How do you grip a surface that mixes exposed rings with charges of both signs? The rings invite nonpolar cover, while charged side chains and free backbone groups need polar partners. This is the problem posed by a site on an antirepressor protein C-terminal domain-containing protein from Aureimonas.

Target sequence: MARPEQIPLFDLGPDPVTAQIRSDLAKLEAARPWGMPRFKNDWRTPAARISGQNAAILRLHGFARTDYEPRTPALKITPAGRRIVAAMESTR

Starting antibody Fv: VH: EVQLEESGPELVKPGASVKISCKASGYTLNDDFINWLRQKPGQGLEWIGWVWETLPDYNEKFKDKATLTADTSSSIVYMHLSSLTSDDNAVYFCTRDPRDTNDVYWGEGTLLTVSS VL: DILMTQTPLSLPVSLGDQASISCRSSQSLLHPDDGSVFEWYLQKPGQSPTLLIYKISKRYSGVPDRFSGSGSGTDFTLKISRVEAEDLGVYYCFQLFENLKTFGAGTKLEVK

Structure prediction before any mutation:
């Protein structure tokens, strides 16, 4: 195995948890336990909005899921997403 | 027991507007989705839109025809229909879809007749 | 808009017959998160519609087990194993994919 500084570095990328992801997870945490229902291409409460594109990013990372068990689906935070929110609170 | 009370039958002239109400008894509306649908005489059902809390959403076909509002303190949802023509003759239903279940409760319907 | 095409539009039967009603959507209703966004309703004369089947195949509370729903993607079927007089009326398929909602035109189940 080559030493790290001698490998042609494939950039593993920056921290996958962006400021936008943290902001959206805070919205989902505040919407617990019921989550945020869908309004056209967005997920909304009266106080908050997550775009469909950002919701897809959260789902891709496993930080959110869409709950289709009830007739009216909702975007909900996962345990992985909740750990990120908890880490945000501990750095304050 | 949940019951939905729709306002009574309406007879209006072409070009007028009307406001139909749907009142839920036994529960508050703040956790429920209220849908509106119509059924023209002898025809099928069309979804018009819904409201949750203060947030409405619409079938694009009805975006310029219908306006949905809610008075959550009284558990009443209103549908305002504008620029009425005989094409709007129908029975208008509201439904209550509780959050986080698979239930749907139907109102009895409001007959709207637009005649000259 | 998602078009829902029901066949047949009229289905005459004798009581005790099996009945089968088809519904085809203009695009797939399959959701990656197991979102089963398809329902069947019955509307008896002079009444509001009542829910029969939700999530393609789940019978709503109080619906007899002679009713069954099946299908996926674009093709859905409602079967009634033995038609009774109380089953007569108009059947509607209904989709609520991504919160957009449309009905089929209806299938009238009536006695021959």
């Amino acid at each position: 195995m080559a030493r790290p500084e001698q490998i042609p570095l494939f950039d593993l990328g920056p921290d996958p948890v962006t400021a936008q992801i943290r902001s959206d997870l805070a919205k989902l945490e505040a919407a617990r336990p019921w989550g945020m229902p869908r309004f056209k291409n967005d997920w909304r409460t009266p106080a908050a909005r997550i775009s469909g594109q950002n919701a897809a990013i959260l789902r891709l990372h496993g930080f959110a899921r869409t709950d289709y068990e009830p007739r009216t689906p909702a975007l909900k935070i996962t345990p992985a997403g909740r750990r990120i929110v908890a880490a945000m609170e501990s750095t304050r | 027991e949940v019951q939905l009370e729709e306002s009574g039958p309406e007879l209006v002239k072409p070009g007028a507007s009307v406001k139909i109400s749907c009142k839920a008894s036994g529960y508050t509306l703040n956790d429920d989705f209220i849908n509106w649908l119509r059924q023209k005489p002898g025809q099928g059902l069309e979804w018009i839109g819904w409201v949750w809390e203060t947030l409405p959403d619409y079938n694009e076909k009805f975006k310029d025809k219908a306006t949905l509002t809610a008075d959550t303190s009284s558990s009443i949802v209103y549908m305002h229909l504008s620029s009425l023509t005989s094409d709007d003759n129908a029975v208008y239903f509201c439904t209550r879809d509780p959050r986080d279940t698979n239930d749907v409760y139907w109102g009895e319907g409001t007959l709207l007749t637009v005649s000259s | 808009d998602i078009l829902m095409t029901q066949t047949p539009l009229s289905l005459p039967v004798s009581l005790g017959d099996q009945a089968s009603i088809s519904c085809r959507s203009s695009q797939s209703l399959l959701h990656p998160d197991d979102g089963s966004v398809f329902e069947w309703y019955l509307q008896k004369p002079g009444q509001s519609p009542t829910l029969l089947i939700y999530k393609i195949s789940k019978r709503y509370s109080g619906v007899p087990d002679r009713f069954s729903g099946s299908g996926s993607g674009t093709d859905f079927t409602l079967k009634i194993s033995r038609v009774e007089a109380e089953d007569l009326g108009v059947y509607y398929c209904f989709q609520l994919f991504e919160n957009l909602k449309t009905f089929g035109a209806g299938t009238k189940l009536e006695v021959k």

All structures and binding changes here are computed predictions, with nothing measured at the bench. H: and L: mark the antibody's heavy and light chains, each numbered sequentially; unprefixed residues belong to the target.

At the start, heavy-chain aromatics cover P37, F39, P46 and T72, CDR-H3 reaches W34, and both chains surround R71. Each step is compared with the best design so far.

## Step 1: Two light-chain loops

Q: What happens with G to F at position L:35 and K to M at position L:55?

A: The design ranks far lower, and no reliable pose emerges. L:G35 only grazes Y68, while L:K55 forms a salt bridge with E69 and hydrogen-bonds to the Y68 and E69 backbone. Methionine can do neither, and phenylalanine may crowd the loop.

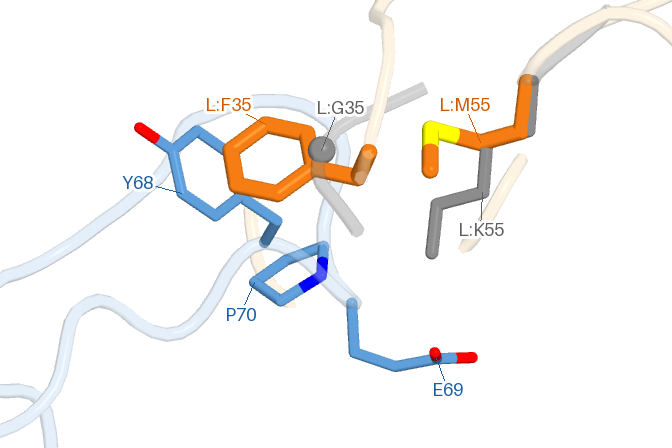
Mutations at L:55 and L:35 overlaid on the earlier pose near Y68, E69 and P70, with old side chains gray, new ones orange and target residues blue. Here and below, any dashes link polar atoms that lie close in one sampled model; only those that persist from model to model count as bonds in the text.

## Step 2: Both chains

Q: How about F to M at position H:33, T to L at position H:54 and G to H at position L:35?

A: This ranks far lower, with no convincing placement. H:F33 lies against P37 and T72, whereas the other two original residues hardly reach the target. Losing that flat ring is a plausible cause, as is putting another ring at L:35.

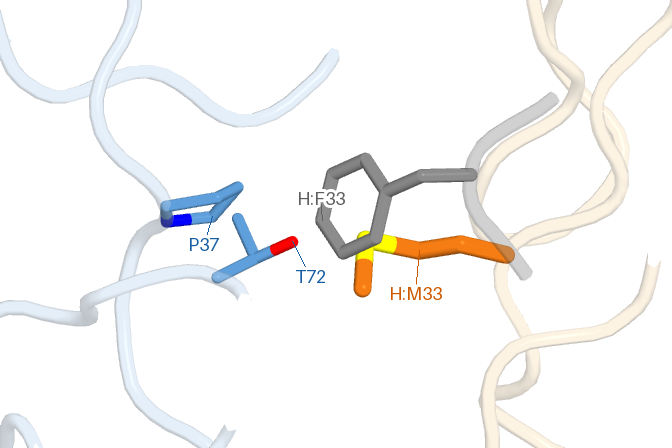
F to M at position H:33, with P37 and T72.

## Step 3: CDR-L1 and CDR-L3

Q: What follows from G to N at position L:35 and L to I at position L:96?

A: The rank stays about level. L:N35 makes no lasting contact, and L:I96 only brushes R71, which leucine rested against. Glycine is evidently not required at L:35.

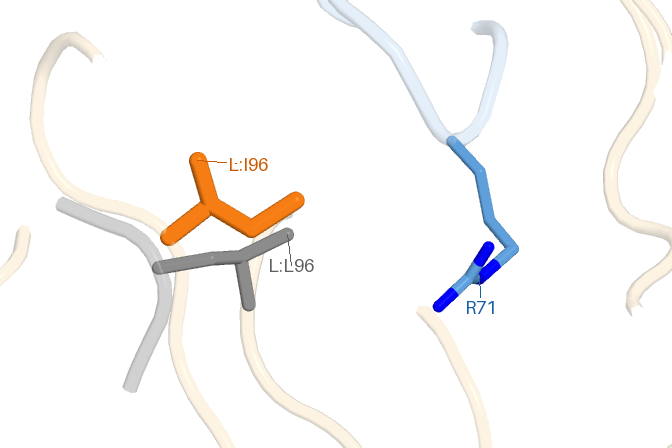
L to I at position L:96, beside R71.

## Step 4: Two heavy-chain loops

Q: What comes of D to F at position H:57, R to H at position H:99 and T to I at position H:101?

A: The variant ranks far lower and finds no dependable pose. H:D57 pairs with K40, H:R99 hydrogen-bonds to the W34 and G35 backbone, and H:T101 bonds backbone to backbone with R71. Phenylalanine cannot balance lysine's charge, and histidine lacks arginine's reach; either could matter.

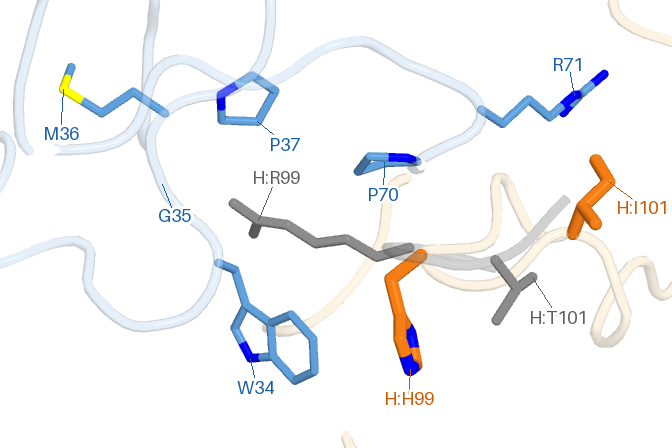
Mutations at H:99 and H:101, with W34, G35, P37 and R71.

## Step 5: CDR-L2 and CDR-L3

Q: What about K to N at position L:55 with F to H at position L:94?

A: The ranking hardly moves. L:N55 replaces the E69 salt bridge with a hydrogen bond, and L:H94 gives up a faint touch on R71. Other contacts rearrange, including a new L:D33 salt bridge to R59. A neutral polar partner for E69 may suffice.

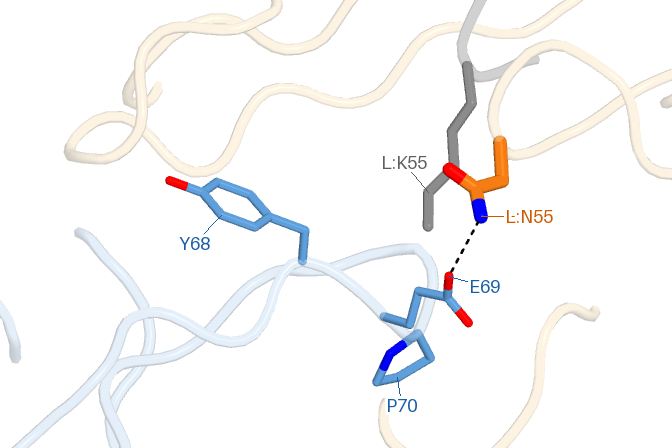
K to N at position L:55, near Y68, E69 and P70.

## Step 6: Three heavy-chain positions

Q: Where do W to Y at position H:50, D to L at position H:100 and T to Q at position H:101 take the design?

A: It ranks far lower, without a trustworthy pose. Originally H:W50 rests on T72, H:D100 on W34 and H:T101 bonds to the R71 backbone. Leucine might seem suited to W34, but D67 and K76 make that neighbourhood polar too. The three effects cannot be separated.

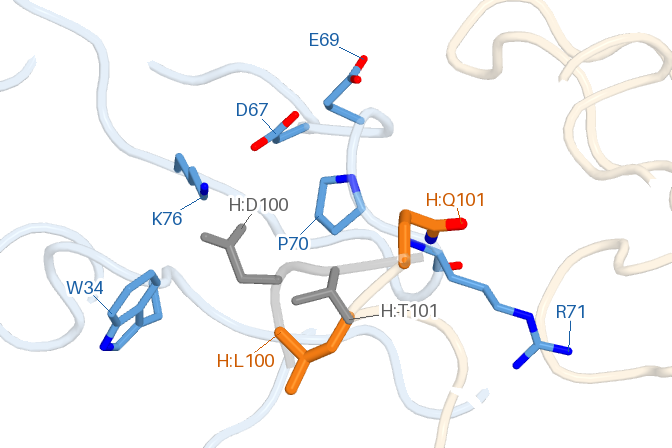
Mutations at H:100 and H:101 superimposed on the earlier pose, with W34, D67, R71 and K76.

## Step 7: CDR-H1 and CDR-L1

Q: What happens with L to F at position H:29 and V to K at position L:37?

A: The pair ranks higher, and both mutations are carried forward. Valine had no stable contact, but L:K37 hydrogen-bonds to the Y68 and P70 backbone and leans on P73. Y68 also exchanges L:H31 for L:D34 as a partner. Lysine's long reach to backbone carbonyls is a likely explanation, although H:F29, which stays off the target, could help indirectly.

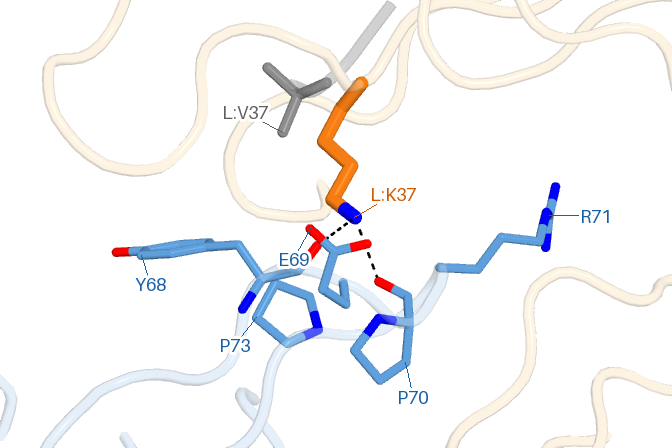
V to K at position L:37, with Y68, P70 and P73.

## Step 8: All three heavy-chain CDRs

Q: How do D to Q at position H:31, W to F at position H:52 and D to W at position H:97 fare?

A: Together they rank higher, giving a new best design so far. H:Q31 settles against W34, which aspartate only skimmed, and H:F52 retains the contacts with P37, F39, T45 and P46. H:W97 trades a salt bridge with R71 for packing against it, while H:N102 and H:D103 gain backbone bonds to R71 and L:Y41 loses its bond. An indole face can suit arginine's flat, charged end, but no single mutation can take the credit.

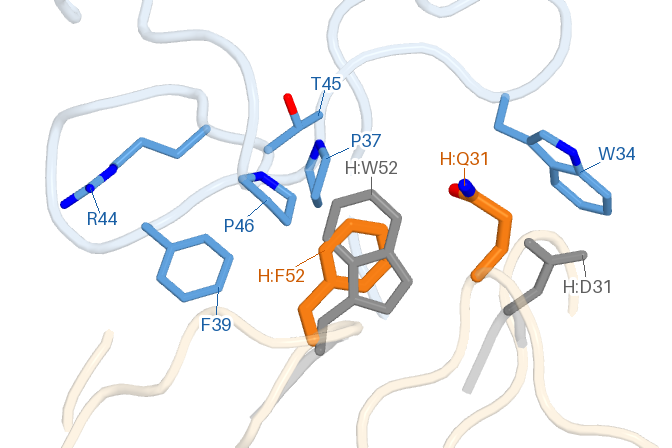
Mutations at H:52 and H:31, with W34, P37, F39 and P46.

## Step 9: One carbon more, one fewer

Q: What results from D to E at position L:33 and L to V at position L:96?

A: The design ranks lower. L:E33 leaves Y68 for a salt bridge with R59, the shorter L:V96 loses R71, and L:N99 loses its bond to the K40 backbone. The new charge pair apparently fails to repay these losses.

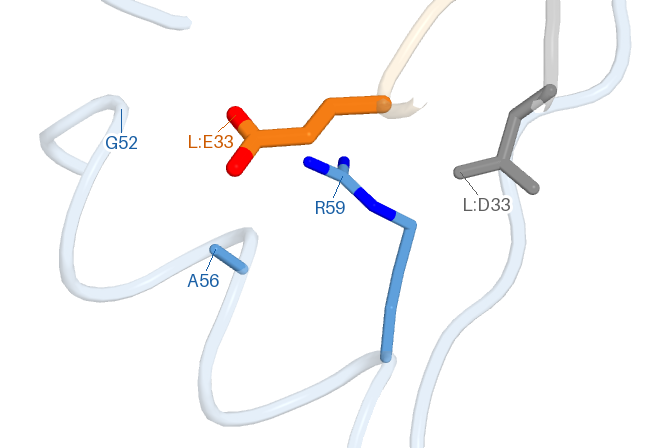
D to E at position L:33, with the old binder laid onto the new pose near G52, A56 and R59.

## Step 10: Three aspartates

Q: What about V to D at position H:104, N to D at position L:99 and L to D at position L:100?

A: The rank is essentially unchanged. L:D100, previously a leucine out of contact, forms a salt bridge with K40. L:D99 still touches K40 but drops the backbone bond, and H:D104 loosens against R71. Gains around K40 may offset weaker CDR-H3 contact with E69 to R71.

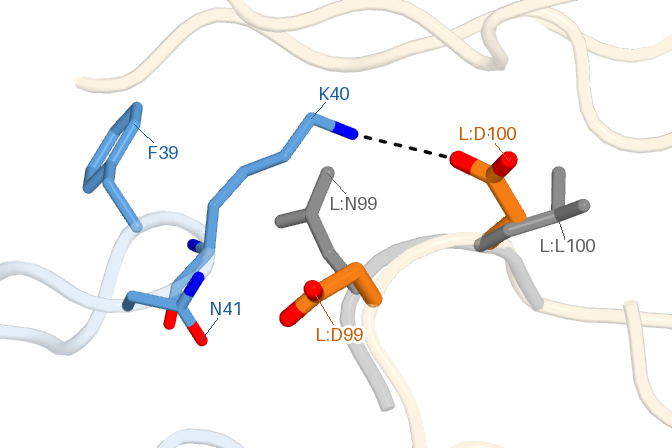
Aspartates at L:99 and L:100, near F39, K40 and N41.

## Step 11: CDR-H2 and CDR-L3

Q: What follows from W to M at position H:50, L to Q at position L:96 and N to E at position L:99?

A: This combination ranks far lower. H:M50 firms up a marginal contact with F39, and L:Q96 bonds to the R71 backbone. However, R71 loses packing from L:96, H:N102 and H:V104, and L:E99 scarcely reaches K40. Uncovering R71 may contribute, though the contacts do not fully explain so large a fall.

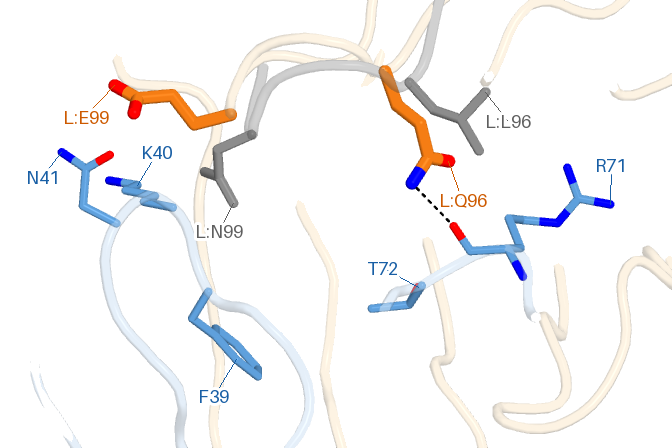
Mutations at L:99 and L:96, with F39, K40, R71 and T72.

## Step 12: CDR-H1 and both third loops

Q: How about F to K at position H:33, P to D at position H:98 and N to H at position L:99?

A: It ranks far lower, and its placement is unresolved. H:F33 now covers F39 as well as P37 and T72, a largely nonpolar patch ill suited to lysine. H:P98 only grazes T72 but may shape its loop, and replacing L:N99 risks the K40 backbone bond.

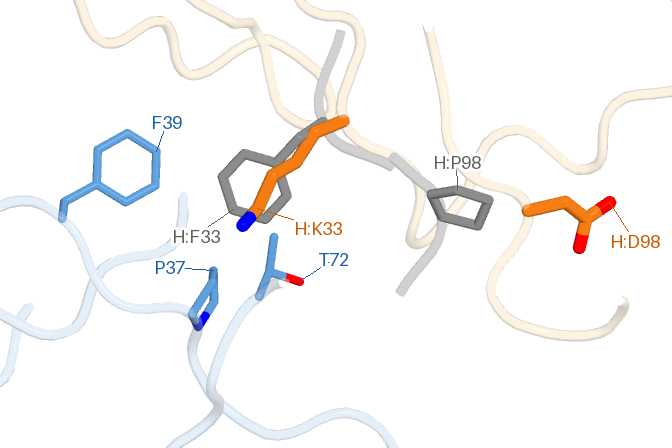
Mutations at H:33 and H:98 overlaid on the earlier pose, with P37, F39 and T72.

## Step 13: CDR-H3 and CDR-L1

Q: What comes of N to Y at position H:102, V to D at position H:104 and H to F at position L:31?

A: The variant ranks about the same. H:Y102 keeps contact with R71 but loses asparagine's hydrogen bonds, while H:D104 swaps packing for a salt bridge with R71. L:F31 gives up a slight touch on Y68. The charge pair may compensate for the missing bonds.

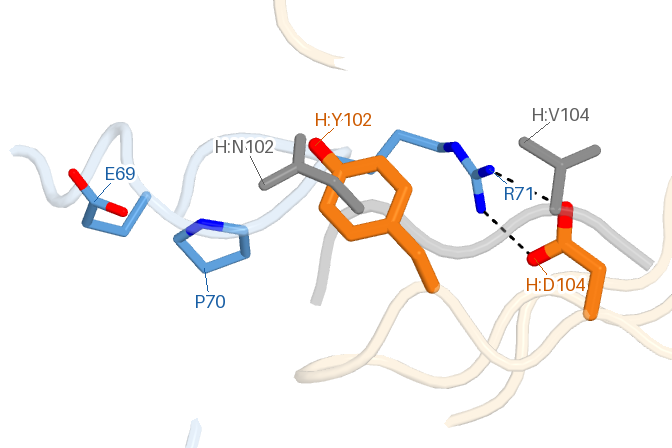
Mutations at H:102 and H:104, with E69, P70 and R71.

## Step 14: Branched side chains

Q: What happens with R to I at position H:99, F to L at position L:97 and N to I at position L:99?

A: The design ranks lower. H:I99 still rests on W34 and P37, L:I99 still meets K40, and L:97 remains marginal to R38. Isoleucine's side chain cannot hydrogen-bond, so the bonds to the W34, G35 and K40 backbone disappear, probably explaining the drop.

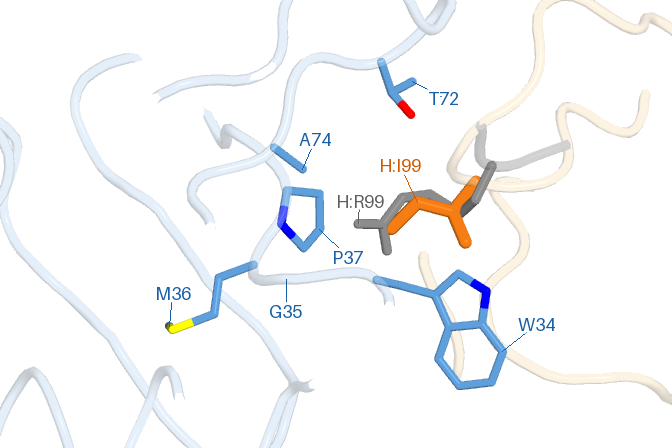
R to I at position H:99, with W34, G35 and P37.

## Step 15: Two tyrosines and a glutamate

Q: How do F to Y at position H:33, D to Y at position L:33 and L to E at position L:96 fare?

A: They rank far lower, with no credible pose. The original residues contact the P37 patch, Y68 and R71, respectively. The added hydroxyl at H:33 may not fit, and glutamate removes nonpolar cover from R71, but neither explanation is tested alone.

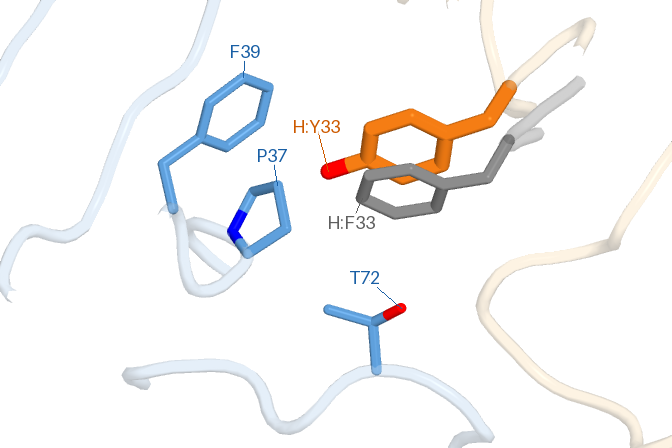
F to Y at position H:33, with P37, F39 and T72.

## The resulting design

The overall best comes from step 8 and carries H:F29, H:Q31, H:F52, H:W97 and L:K37. It ranks far higher than the start, with moderate confidence in its predicted interface.

Final sequence: VH: EVQLEESGPELVKPGASVKISCKASGYTFNQDFINWLRQKPGQGLEWIGWVFETLPDYNEKFKDKATLTADTSSSIVYMHLSSLTSDDNAVYFCTRWPRDTNDVYWGEGTLLTVSS VL: DILMTQTPLSLPVSLGDQASISCRSSQSLLHPDDGSKFEWYLQKPGQSPTLLIYKISKRYSGVPDRFSGSGSGTDFTLKISRVEAEDLGVYYCFQLFENLKTFGAGTKLEVK

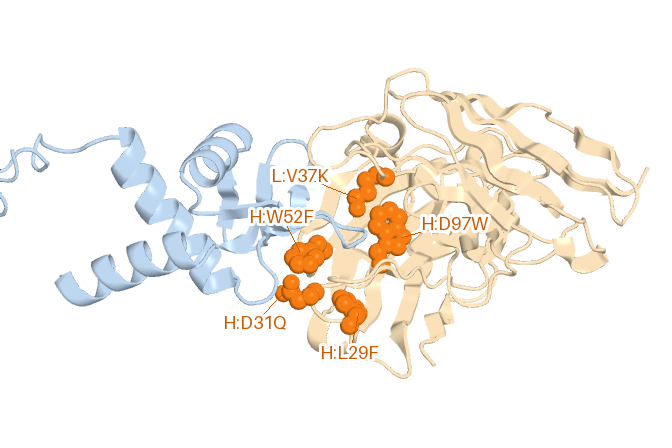
The whole final complex, with the target pale blue, the binder pale orange and side chains that differ from the start as orange spheres.

## What this target wants

The predictions favor aromatic cover for P37, F39, P46 and T72, supplied by H:F33 and H:F52. They favor enclosing R71 with H:W97, a leucine-sized side chain at L:96 and CDR-H3 contacts, with L:E39 supplying the opposite charge.

Around these patches, they favor hydrogen-bond donors that reach the target's backbone: H:R99 for W34 and G35, L:K37 for Y68 and P70, and L:N99 for K40, though an acidic pair at L:99 and L:100 is tolerated. H:D57 pairs with K40, and E69 accepts lysine or asparagine at L:55.

The predictions disfavor replacing H:F33, H:W50 or H:R99, placing rings at L:35, and making L:96 smaller or polar. These warnings all come from combined mutations, so they remain inferences. An extra salt bridge is no guarantee of better predicted binding when it costs packing or backbone bonds.